# An antibody Fv against an HMA domain-containing protein

A histidine on a helix marked this binding site, with the starting antibody's light chain gathered around its ring. The heavy chain lay along a nearby strand and loop. The target was an HMA domain-containing protein from Pseudobdellovibrionaceae.

Target sequence: MKSVLIALTIFSSAAFAETTTFTVEGMHCSGCKHMISEKVCKNEKLTADIESCNVSITNMKKQTGKVVLVSKKDKKIDLAEAKKSISAAGEEYKVTKEETK

Starting design: VH: DVQLQESGPSLVKPSQTLSLTCSVTGDFDVESFWSWIRKFPGNRLEYMGYVDHEGDSLYNPSLKSRISITRDTSKNQYYLDLNSVTTEDTATYYCANLEEFYWGQGTLVTVSA VL: DIVLTQSPATLSVTPGNSVSLSCRASQSLSDLLHWYQQKSHESPRLLIKYASTLHSGIPSRFRGRGRGTRFRLSINSVETEDFGMYFCQQDMSPPITFGGGTKLEIK

Predicted starting complex, target first:
Amino acid sequence: MKSVLIALTIFSSAAFAETTTFTVEGMHCSGCKHMISEKVCKNEKLTADIESCNVSITNMKKQTGKVVLVSKKDKKIDLAEAKKSISAAGEEYKVTKEETK
Amino acid sequence: DVQLQESGPSLVKPSQTLSLTCSVTGDFDVESFWSWIRKFPGNRLEYMGYVDHEGDSLYNPSLKSRISITRDTSKNQYYLDLNSVTTEDTATYYCANLEEFYWGQGTLVTVSA
Amino acid sequence: DIVLTQSPATLSVTPGNSVSLSCRASQSLSDLLHWYQQKSHESPRLLIKYASTLHSGIPSRFRGRGRGTRFRLSINSVETEDFGMYFCQQDMSPPITFGGGTKLEIK
Repeated sequence: MKSVLIALTIFSSAAFAETTTFTVEGMHCSGCKHMISEKVCKNEKLTADIESCNVSITNMKKQTGKVVLVSKKDKKIDLAEAKKSISAAGEEYKVTKEETK
Repeated sequence: DVQLQESGPSLVKPSQTLSLTCSVTGDFDVESFWSWIRKFPGNRLEYMGYVDHEGDSLYNPSLKSRISITRDTSKNQYYLDLNSVTTEDTATYYCANLEEFYWGQGTLVTVSA
Repeated sequence: DIVLTQSPATLSVTPGNSVSLSCRASQSLSDLLHWYQQKSHESPRLLIKYASTLHSGIPSRFRGRGRGTRFRLSINSVETEDFGMYFCQQDMSPPITFGGGTKLEIK
């Protein structure tokens, strides 16, 4: 007579991807989108964890735009590095809001 | 794909307002900026300004007192009005999206008495 | 306004030879410089975006290089369809400005 313990199977049943949106001020020109995208979306410290990276200007007259990062499933994006990269694209770029879902 | 088509008169008299329409079709980003550019005889290009998806406009300072760029989003149409034209405003006028590098075919407007 | 100075104004070349066109900016553009070709009665055609990125569908004989204030467009082995006007454009600082153009013509 052998007792067989039923092993508790650990399921990784939910892959979770996070979406972080940074509101950025100082985006005064069409080229600002490209400058920020080069520093953030091609940053090797970030790209391993990013599924998508989108930079857009929401209002050029008000000089506002967004950086939207979607993580790969079960990955966390280094948000401090992301903000550092935005600032590195130009002294005028200022993150004024950060929202992660 | 995105297509841009300029339309309007080909001949305008001095002191009148030049009015052009840019009609946009295809699968474009709703947050796009729509620009007007003109090319003078002698091949000089001048950026005139844009209107954005919120209806805000920005103009080249050289044209600020004479220019209006507006839109009708229900028709996907973008309008150029240039007041008080002179013969120096004779040019080929283009509408464009300079974020994605789409250009219309251009329309020649001659300003002549 | 940022002034873009293109040189030469006219460049005569025999098909098969290679050429290089210059665009110089009055202040740094980083890589925010684009190159267009325009033939008679046609719209500007994007060739190179962001100084060095070849646009989709453009032949590889076109090459852009440069950063800051000095930019060049090279055409390896010019073909008969390459004759026409060439413009540089910046979008670093409003208003957007264009160079005065280089006319590429048959020698």

All structures and outcomes here came from computed predictions, and none was measured. Numbering is sequential along each chain. Binder residues are labelled VH or VL, and all others belong to the target. Each round edited the baseline, meaning the best design so far, and was compared with it.

## Round 1: VH D52S

When introduced into this binder, VH D52S severely impaired predicted binding and was dropped. VH Asp52, in CDR-H2, had only grazed Asn59 and Met60, yet serine left no reliable model of the complex. Such slight contacts did not explain the loss, though the aspartate may have supported its own loop.

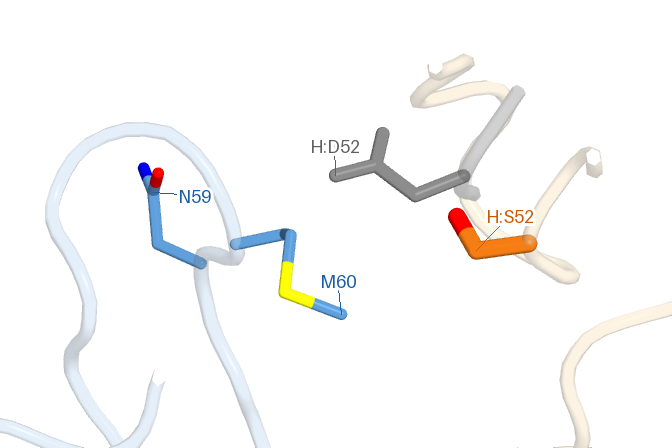
VH D52S beside Asn59 and Met60, with the old side chain gray, the new one orange and target residues blue. Throughout, dashed lines are the polar contacts of just the one model drawn; a bond that most other predictions lack is treated as absent in the text.

## Round 2: VH D56T and S57R

Following VH D56T and S57R, the complex showed much weaker predicted binding, and both were discarded. In CDR-H2, VH Asp56 had hydrogen-bonded to Asn59, and VH Ser57 had made a backbone hydrogen bond to Lys61. The variant could not be placed confidently. Removing an acid and adding a base near a lysine may have been unfavorable.

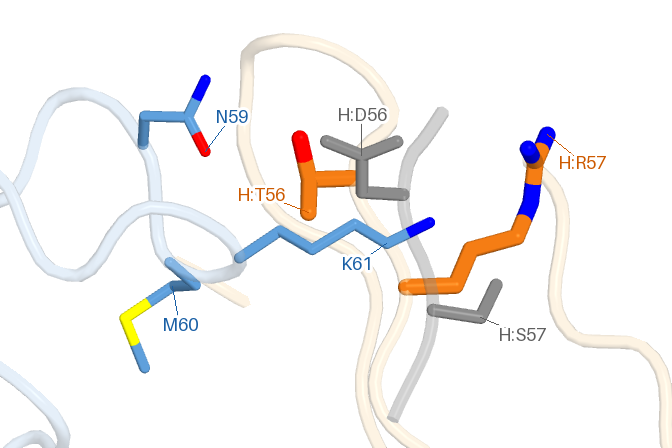
VH D56T and S57R near Asn59, Met60 and Lys61.

## Round 3: VH E99M and VL D91S

VH E99M with VL D91S was worth a look, because it barely moved predicted binding. In CDR-H3, VH Met99 exchanged the glutamate's salt bridge with Lys33 for packing against Ser30 and Lys33. In CDR-L3, VL Ser91 lost the aspartate's hydrogen bond to Ser30 but kept the backbone bond to Gly31. Neither acid seemed essential, and the baseline stood.

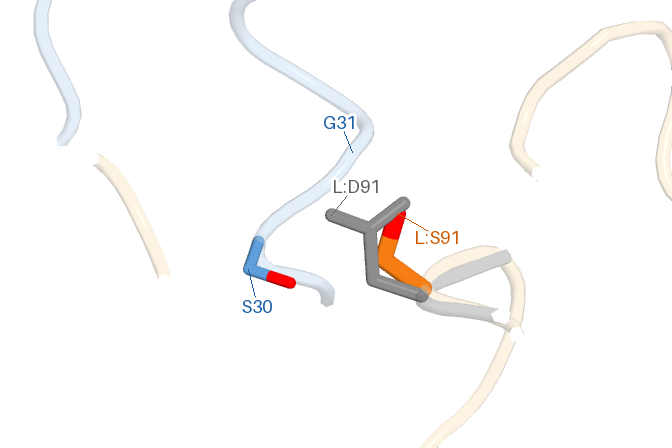
VL D91S beside Ser30 and Gly31.

## Round 4: VH E31N and VL Y50L

Introduced together, VH E31N and VL Y50L sharply impaired predicted binding and were dropped. VH Glu31, in CDR-H1, had brushed Ser56 and Ile57, while VL Tyr50, in CDR-L2, had rested against His34. No dependable complex emerged. Losing the aromatic ring beside the histidine was a plausible cause, but the edits were not separated.

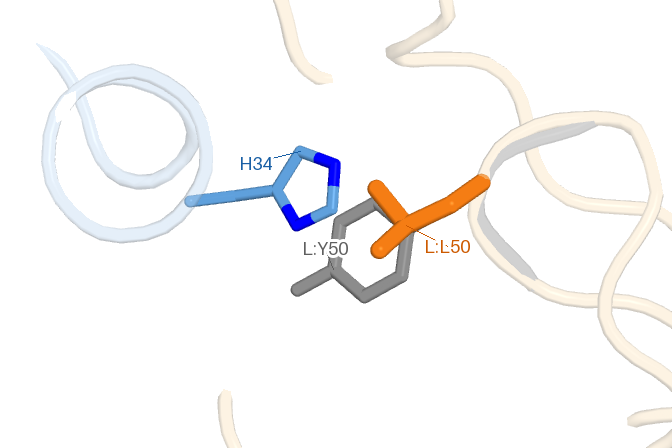
VL Y50L near His34, with the variant laid onto the earlier design's pose.

## Round 5: VL L32V and D91R

After VL L32V and D91R, modelled binding fell steeply, so the baseline stayed. VL Leu32, in CDR-L1, had nestled against Gly31, His34 and Met35, and VL Asp91 had bonded to Ser30 and Gly31. The variant's placement was uncertain. Valine may have been too short to reach the helix, or arginine too bulky beside it.

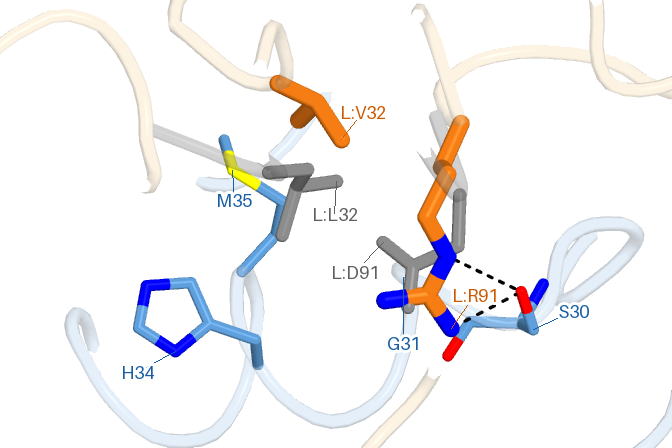
VL L32V and D91R near Ser30, Gly31, His34 and Met35.

## Round 6: VL M92R

VL M92R merited attention, because it improved predicted binding. In CDR-L3, VL Met92 had only skimmed His28 and Cys29. Arginine hydrogen-bonded to His28, lay against Met35 and formed a salt bridge with the target's Glu92. Its long nonpolar stem and charged tip apparently suited this mixed surface. This design became the baseline.

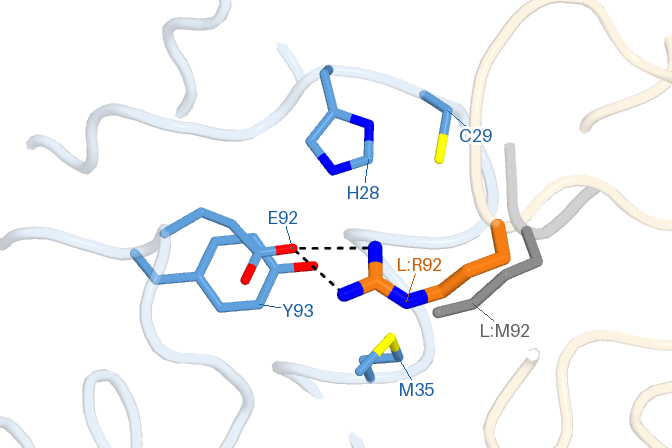
VL M92R among the target's His28, Cys29, Met35, Glu92 and Tyr93.

## Round 7: VH E99M and VL P94S

When added to the baseline, VH E99M and VL P94S improved predicted binding, and both were kept. VH Met99 gave up the Lys33 salt bridge and packed against Ser30 and Ile57, a nonpolar partner suited to methionine. VL Pro94, in CDR-L3, had grazed His28 and Cys29, and serine grazed only His28. The backbone bond from VH Ser57 to Lys61, seen in the starting design, also reappeared. Neither edit could be credited alone.

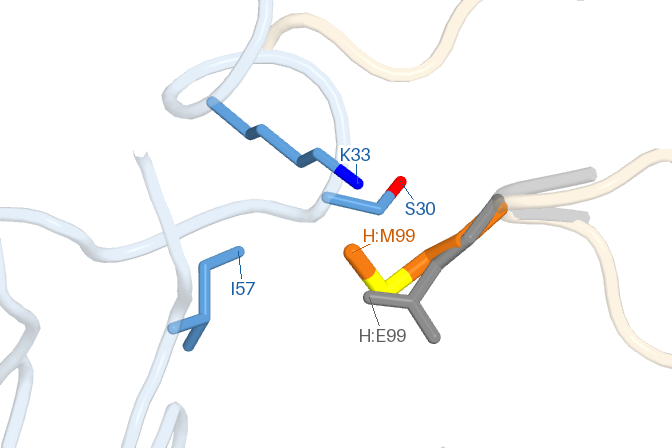
VH E99M near Ser30, Lys33 and Ile57.

## Round 8: VH D56Y and VL L32K

Following VH D56Y and VL L32K, the complex showed far poorer predicted binding, and both were rejected. The edits replaced a hydrogen-bond partner of Asn59 with a bulky ring and put a charge where leucine had met Gly31, His34 and Met35. Either could explain why no convincing arrangement was found.

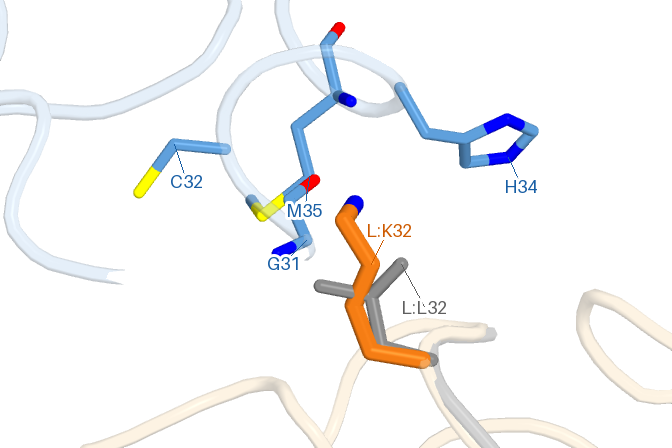
VL L32K near Gly31, Cys32, His34 and Met35, with the variant laid onto the earlier design's pose.

## Round 9: VH F33Y and VL D91S

VH F33Y with VL D91S was instructive, because it left predicted binding about the same. In CDR-H1, VH Tyr33 retained phenylalanine's packing against Ile57 and Met60 and added a hydrogen bond to the Met60 backbone. VL Ser91 again lost the Ser30 bond while keeping the one to Gly31. A gain and a loss may have cancelled, and neither edit was adopted.

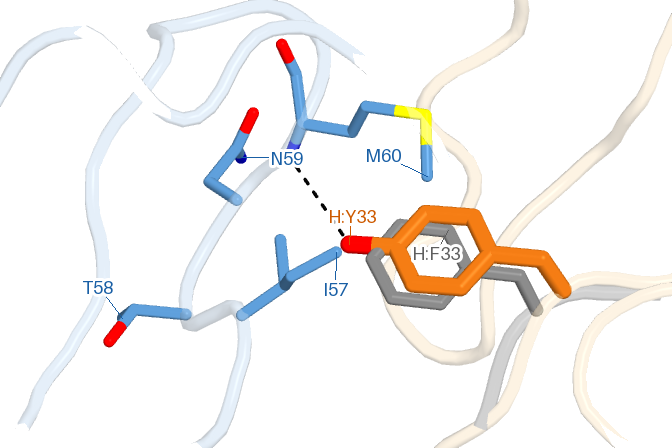
VH F33Y beside Ile57, Thr58, Asn59 and Met60.

## Round 10: VL L32A

Introduced alone, VL L32A greatly impaired predicted binding and was dropped. With leucine's packing against Gly31, His34 and Met35 removed, the complex could not be modelled confidently. Glycine leaves a hollow on a helix surface, and alanine was probably too small to fill it.

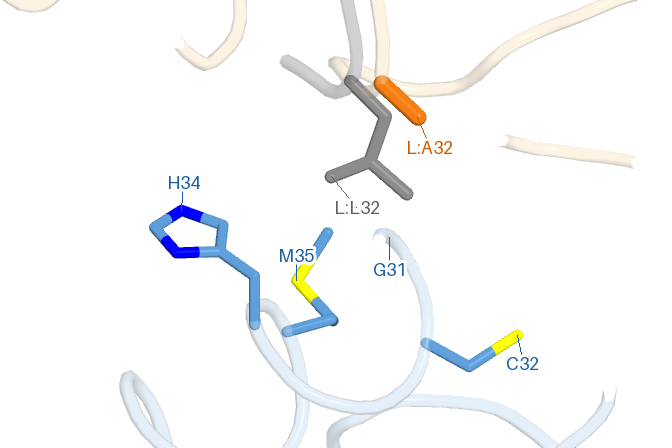
VL L32A facing Gly31, Cys32, His34 and Met35.

## Round 11: VL H55E

After VL H55E, the complex showed essentially unchanged predicted binding, and the baseline remained. Neither histidine nor glutamate at this CDR-L2 position touched the target consistently, so the new charge probably had no partner.

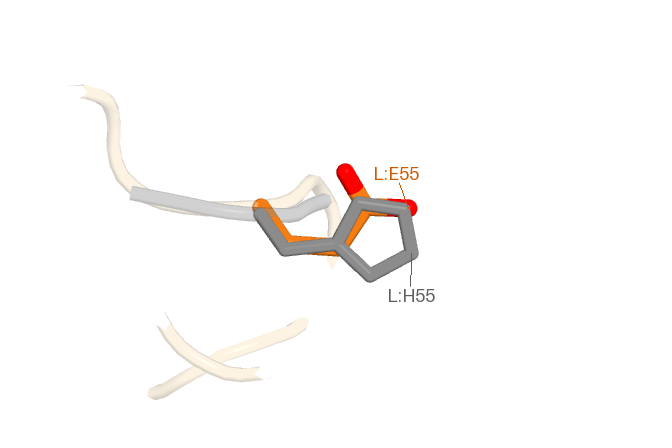
VL H55E, with no target residue close enough to be drawn.

## Round 12: VL L32P

VL L32P was worth examining, because it weakened predicted binding. Proline still met Gly31 and Met35 but no longer reached His34. VL Asp91 gained contacts with Ser30 and the Gly31 backbone, while VL Arg92 lost its bond to His28. The compact ring seemed only a partial substitute for leucine, and it was not kept.

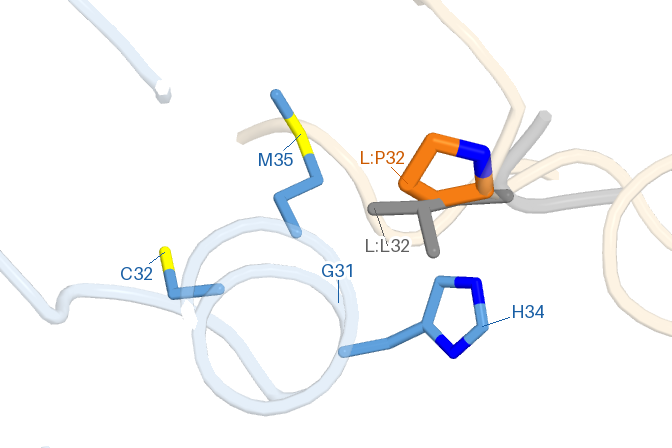
VL L32P facing Gly31, Cys32, His34 and Met35.

## Round 13: VH E31Y and F33Y

When introduced together, VH E31Y and F33Y improved predicted binding, giving a new baseline. VH Glu31 had made no lasting contact in the previous baseline, whereas tyrosine lay across Ser56, Thr58 and Lys66 and hydrogen-bonded to Lys66. VH Tyr33 kept the packing on Ile57 and Met60 and bonded to the backbone of Ile57, Asn59 and Met60. Broad rings with hydroxyls appeared to suit these strands and the adjoining loop, though each edit's share was unknown.

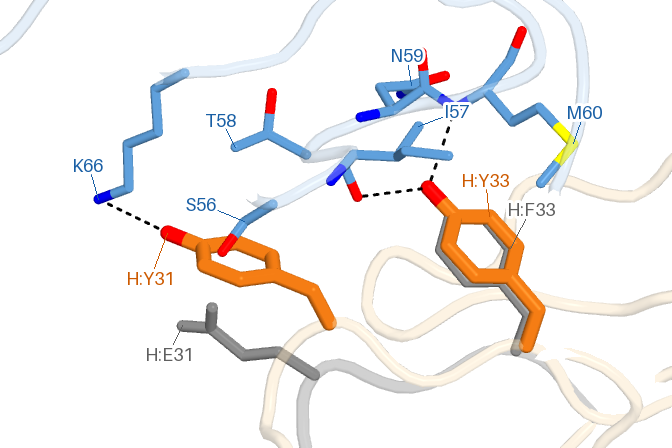
VH E31Y and F33Y along Ser56, Ile57, Thr58, Asn59, Met60 and Lys66.

## Round 14: VH Y33L and VL L32Y

Following VH Y33L and VL L32Y, modelled binding was much weaker, and both were discarded. No trustworthy complex was obtained. Leucine at VH 33 could not supply tyrosine's hydrogen bonds to the target backbone, and tyrosine at VL 32 may have crowded the space by Gly31, His34 and Met35.

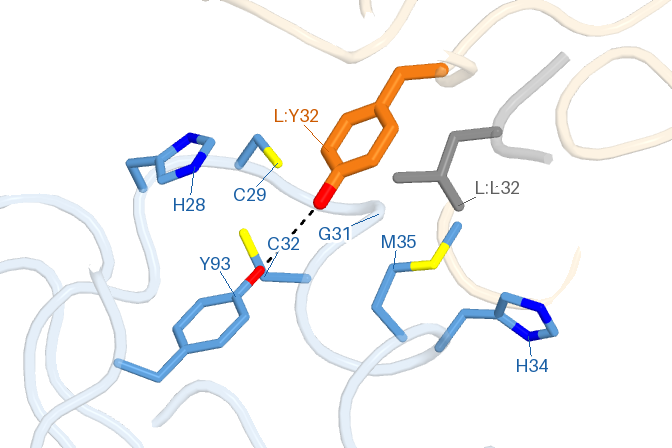
VL L32Y near His28, Gly31, His34, Met35 and Tyr93.

## Round 15: VH Y33F and M99L

VH Y33F with M99L deserved a look, because it markedly impaired predicted binding. VH Phe33 lost the backbone hydrogen bonds and touched Ser30 and Met60 instead of Ile57 and Met60. VH Leu99 reached only Ser30, and the salt bridge from VH Glu100 to Lys33 disappeared. Earlier baselines had tolerated phenylalanine, so losing Ile57 from both positions may have mattered as well as the missing hydroxyl. The baseline stood.

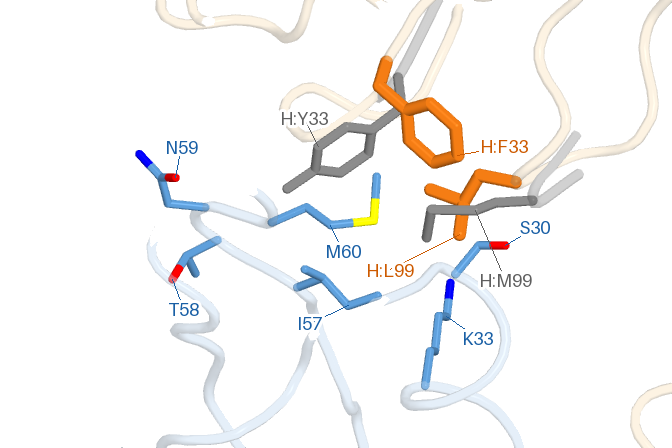
VH Y33F and M99L near Ser30, Lys33, Ile57 and Met60.

## Round 16: VH Y31I and Y33S

When introduced into the baseline, VH Y31I and Y33S severely impaired predicted binding and were dropped. The tyrosines had covered Ser56, Ile57, Thr58, Met60 and Lys66, and without them the binder's position was unresolved. Isoleucine offered no hydroxyl, and serine's was probably too close to its own backbone to reach the target.

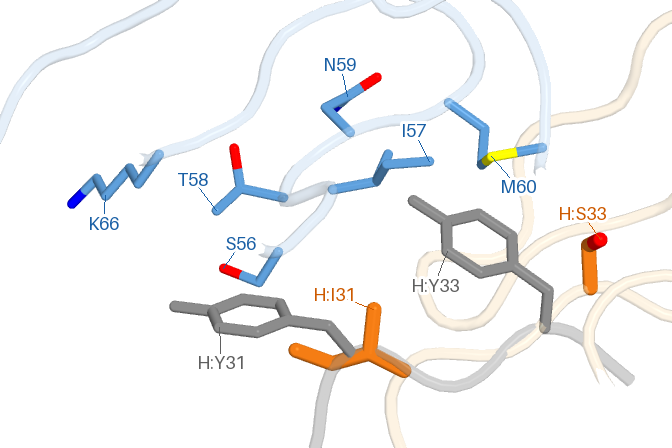
VH Y31I and Y33S near Ser56, Ile57, Thr58, Met60 and Lys66.

## Round 17: VL D31T

Following VL D31T, the complex showed little change in predicted binding, and the edit was not adopted. VL Asp31, in CDR-L1, had hydrogen-bonded to His34, which threonine merely brushed. That bond apparently contributed little.

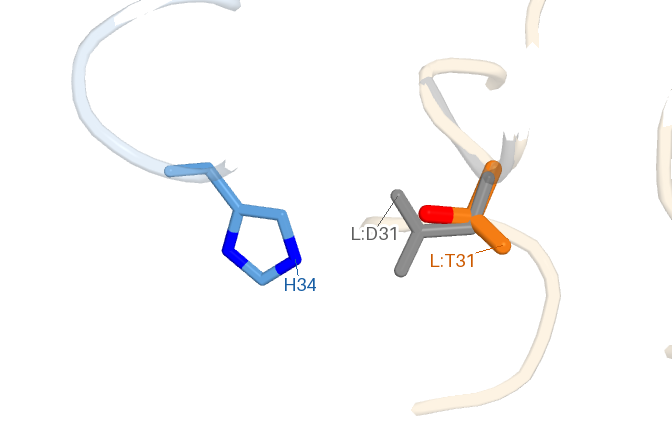
VL D31T beside His34.

## Round 18: VL Y50I

VL Y50I was informative, because it reduced predicted binding. Isoleucine touched Met35 and Glu38 as well as tyrosine's partner, His34. Across the interface, VH Asp29, Leu58 and Met99 gained contacts with Ser56, Lys61 and Lys33, respectively. However, VH Tyr33 and Glu54 lost hydrogen bonds to Asn59, and VH Tyr50 lost one to the Lys61 backbone. The aromatic ring may have helped seat the whole Fv, and it was retained.

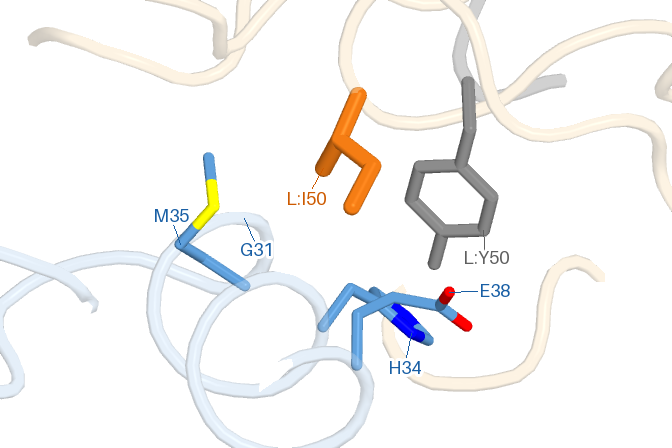
VL Y50I near Gly31, His34, Met35 and Glu38.

## The final design

The best design came from round 13 and carried VH E31Y, F33Y and E99M with VL M92R and P94S. Its predicted binding was far better than the starting design's, and its interface was modelled confidently.

Final design: VH: DVQLQESGPSLVKPSQTLSLTCSVTGDFDVYSYWSWIRKFPGNRLEYMGYVDHEGDSLYNPSLKSRISITRDTSKNQYYLDLNSVTTEDTATYYCANLMEFYWGQGTLVTVSA VL: DIVLTQSPATLSVTPGNSVSLSCRASQSLSDLLHWYQQKSHESPRLLIKYASTLHSGIPSRFRGRGRGTRFRLSINSVETEDFGMYFCQQDRSSPITFGGGTKLEIK

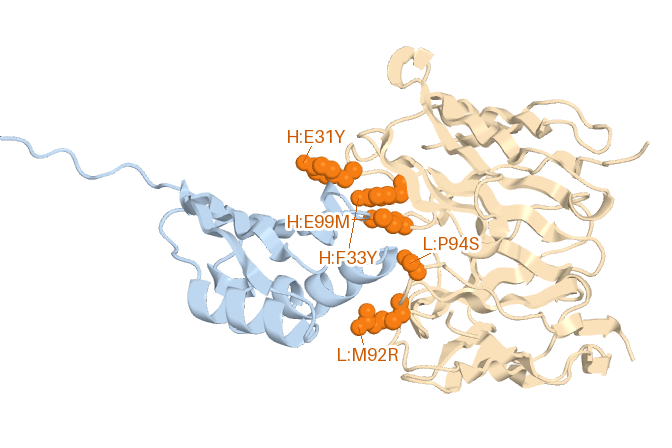
The whole final complex, with the target pale blue, the binder pale orange and side chains that differ from the start as orange spheres.

## What this target wants from a binder

At the helix bearing Gly31, His34 and Met35, the predictions favored leucine at VL 32 and tyrosine at VL 50. Beside it, they favored arginine at VL 92, reaching His28 and the target's Glu92.

Along Ser56 to Met60 and at Lys66, they favored paired tyrosines at VH 31 and 33, which combined packing with hydrogen bonding. Methionine at VH 99, adopted together with serine at VL 94, met Ile57, while VH Glu100 paired with Lys33. The predictions also favored keeping VH Asp52, Asp56 and Ser57 near the Asn59 to Lys61 loop.

VL 31 tolerated threonine, VL 55 glutamate and, in paired edits, VL 91 serine. The changes to avoid, by these predictions, were shrinking VL Leu32, removing the ring at VL 50 and replacing VH Asp52 with serine. Paired edits further cautioned against charge or bulk at VL 32 and nonaromatic residues at VH 33.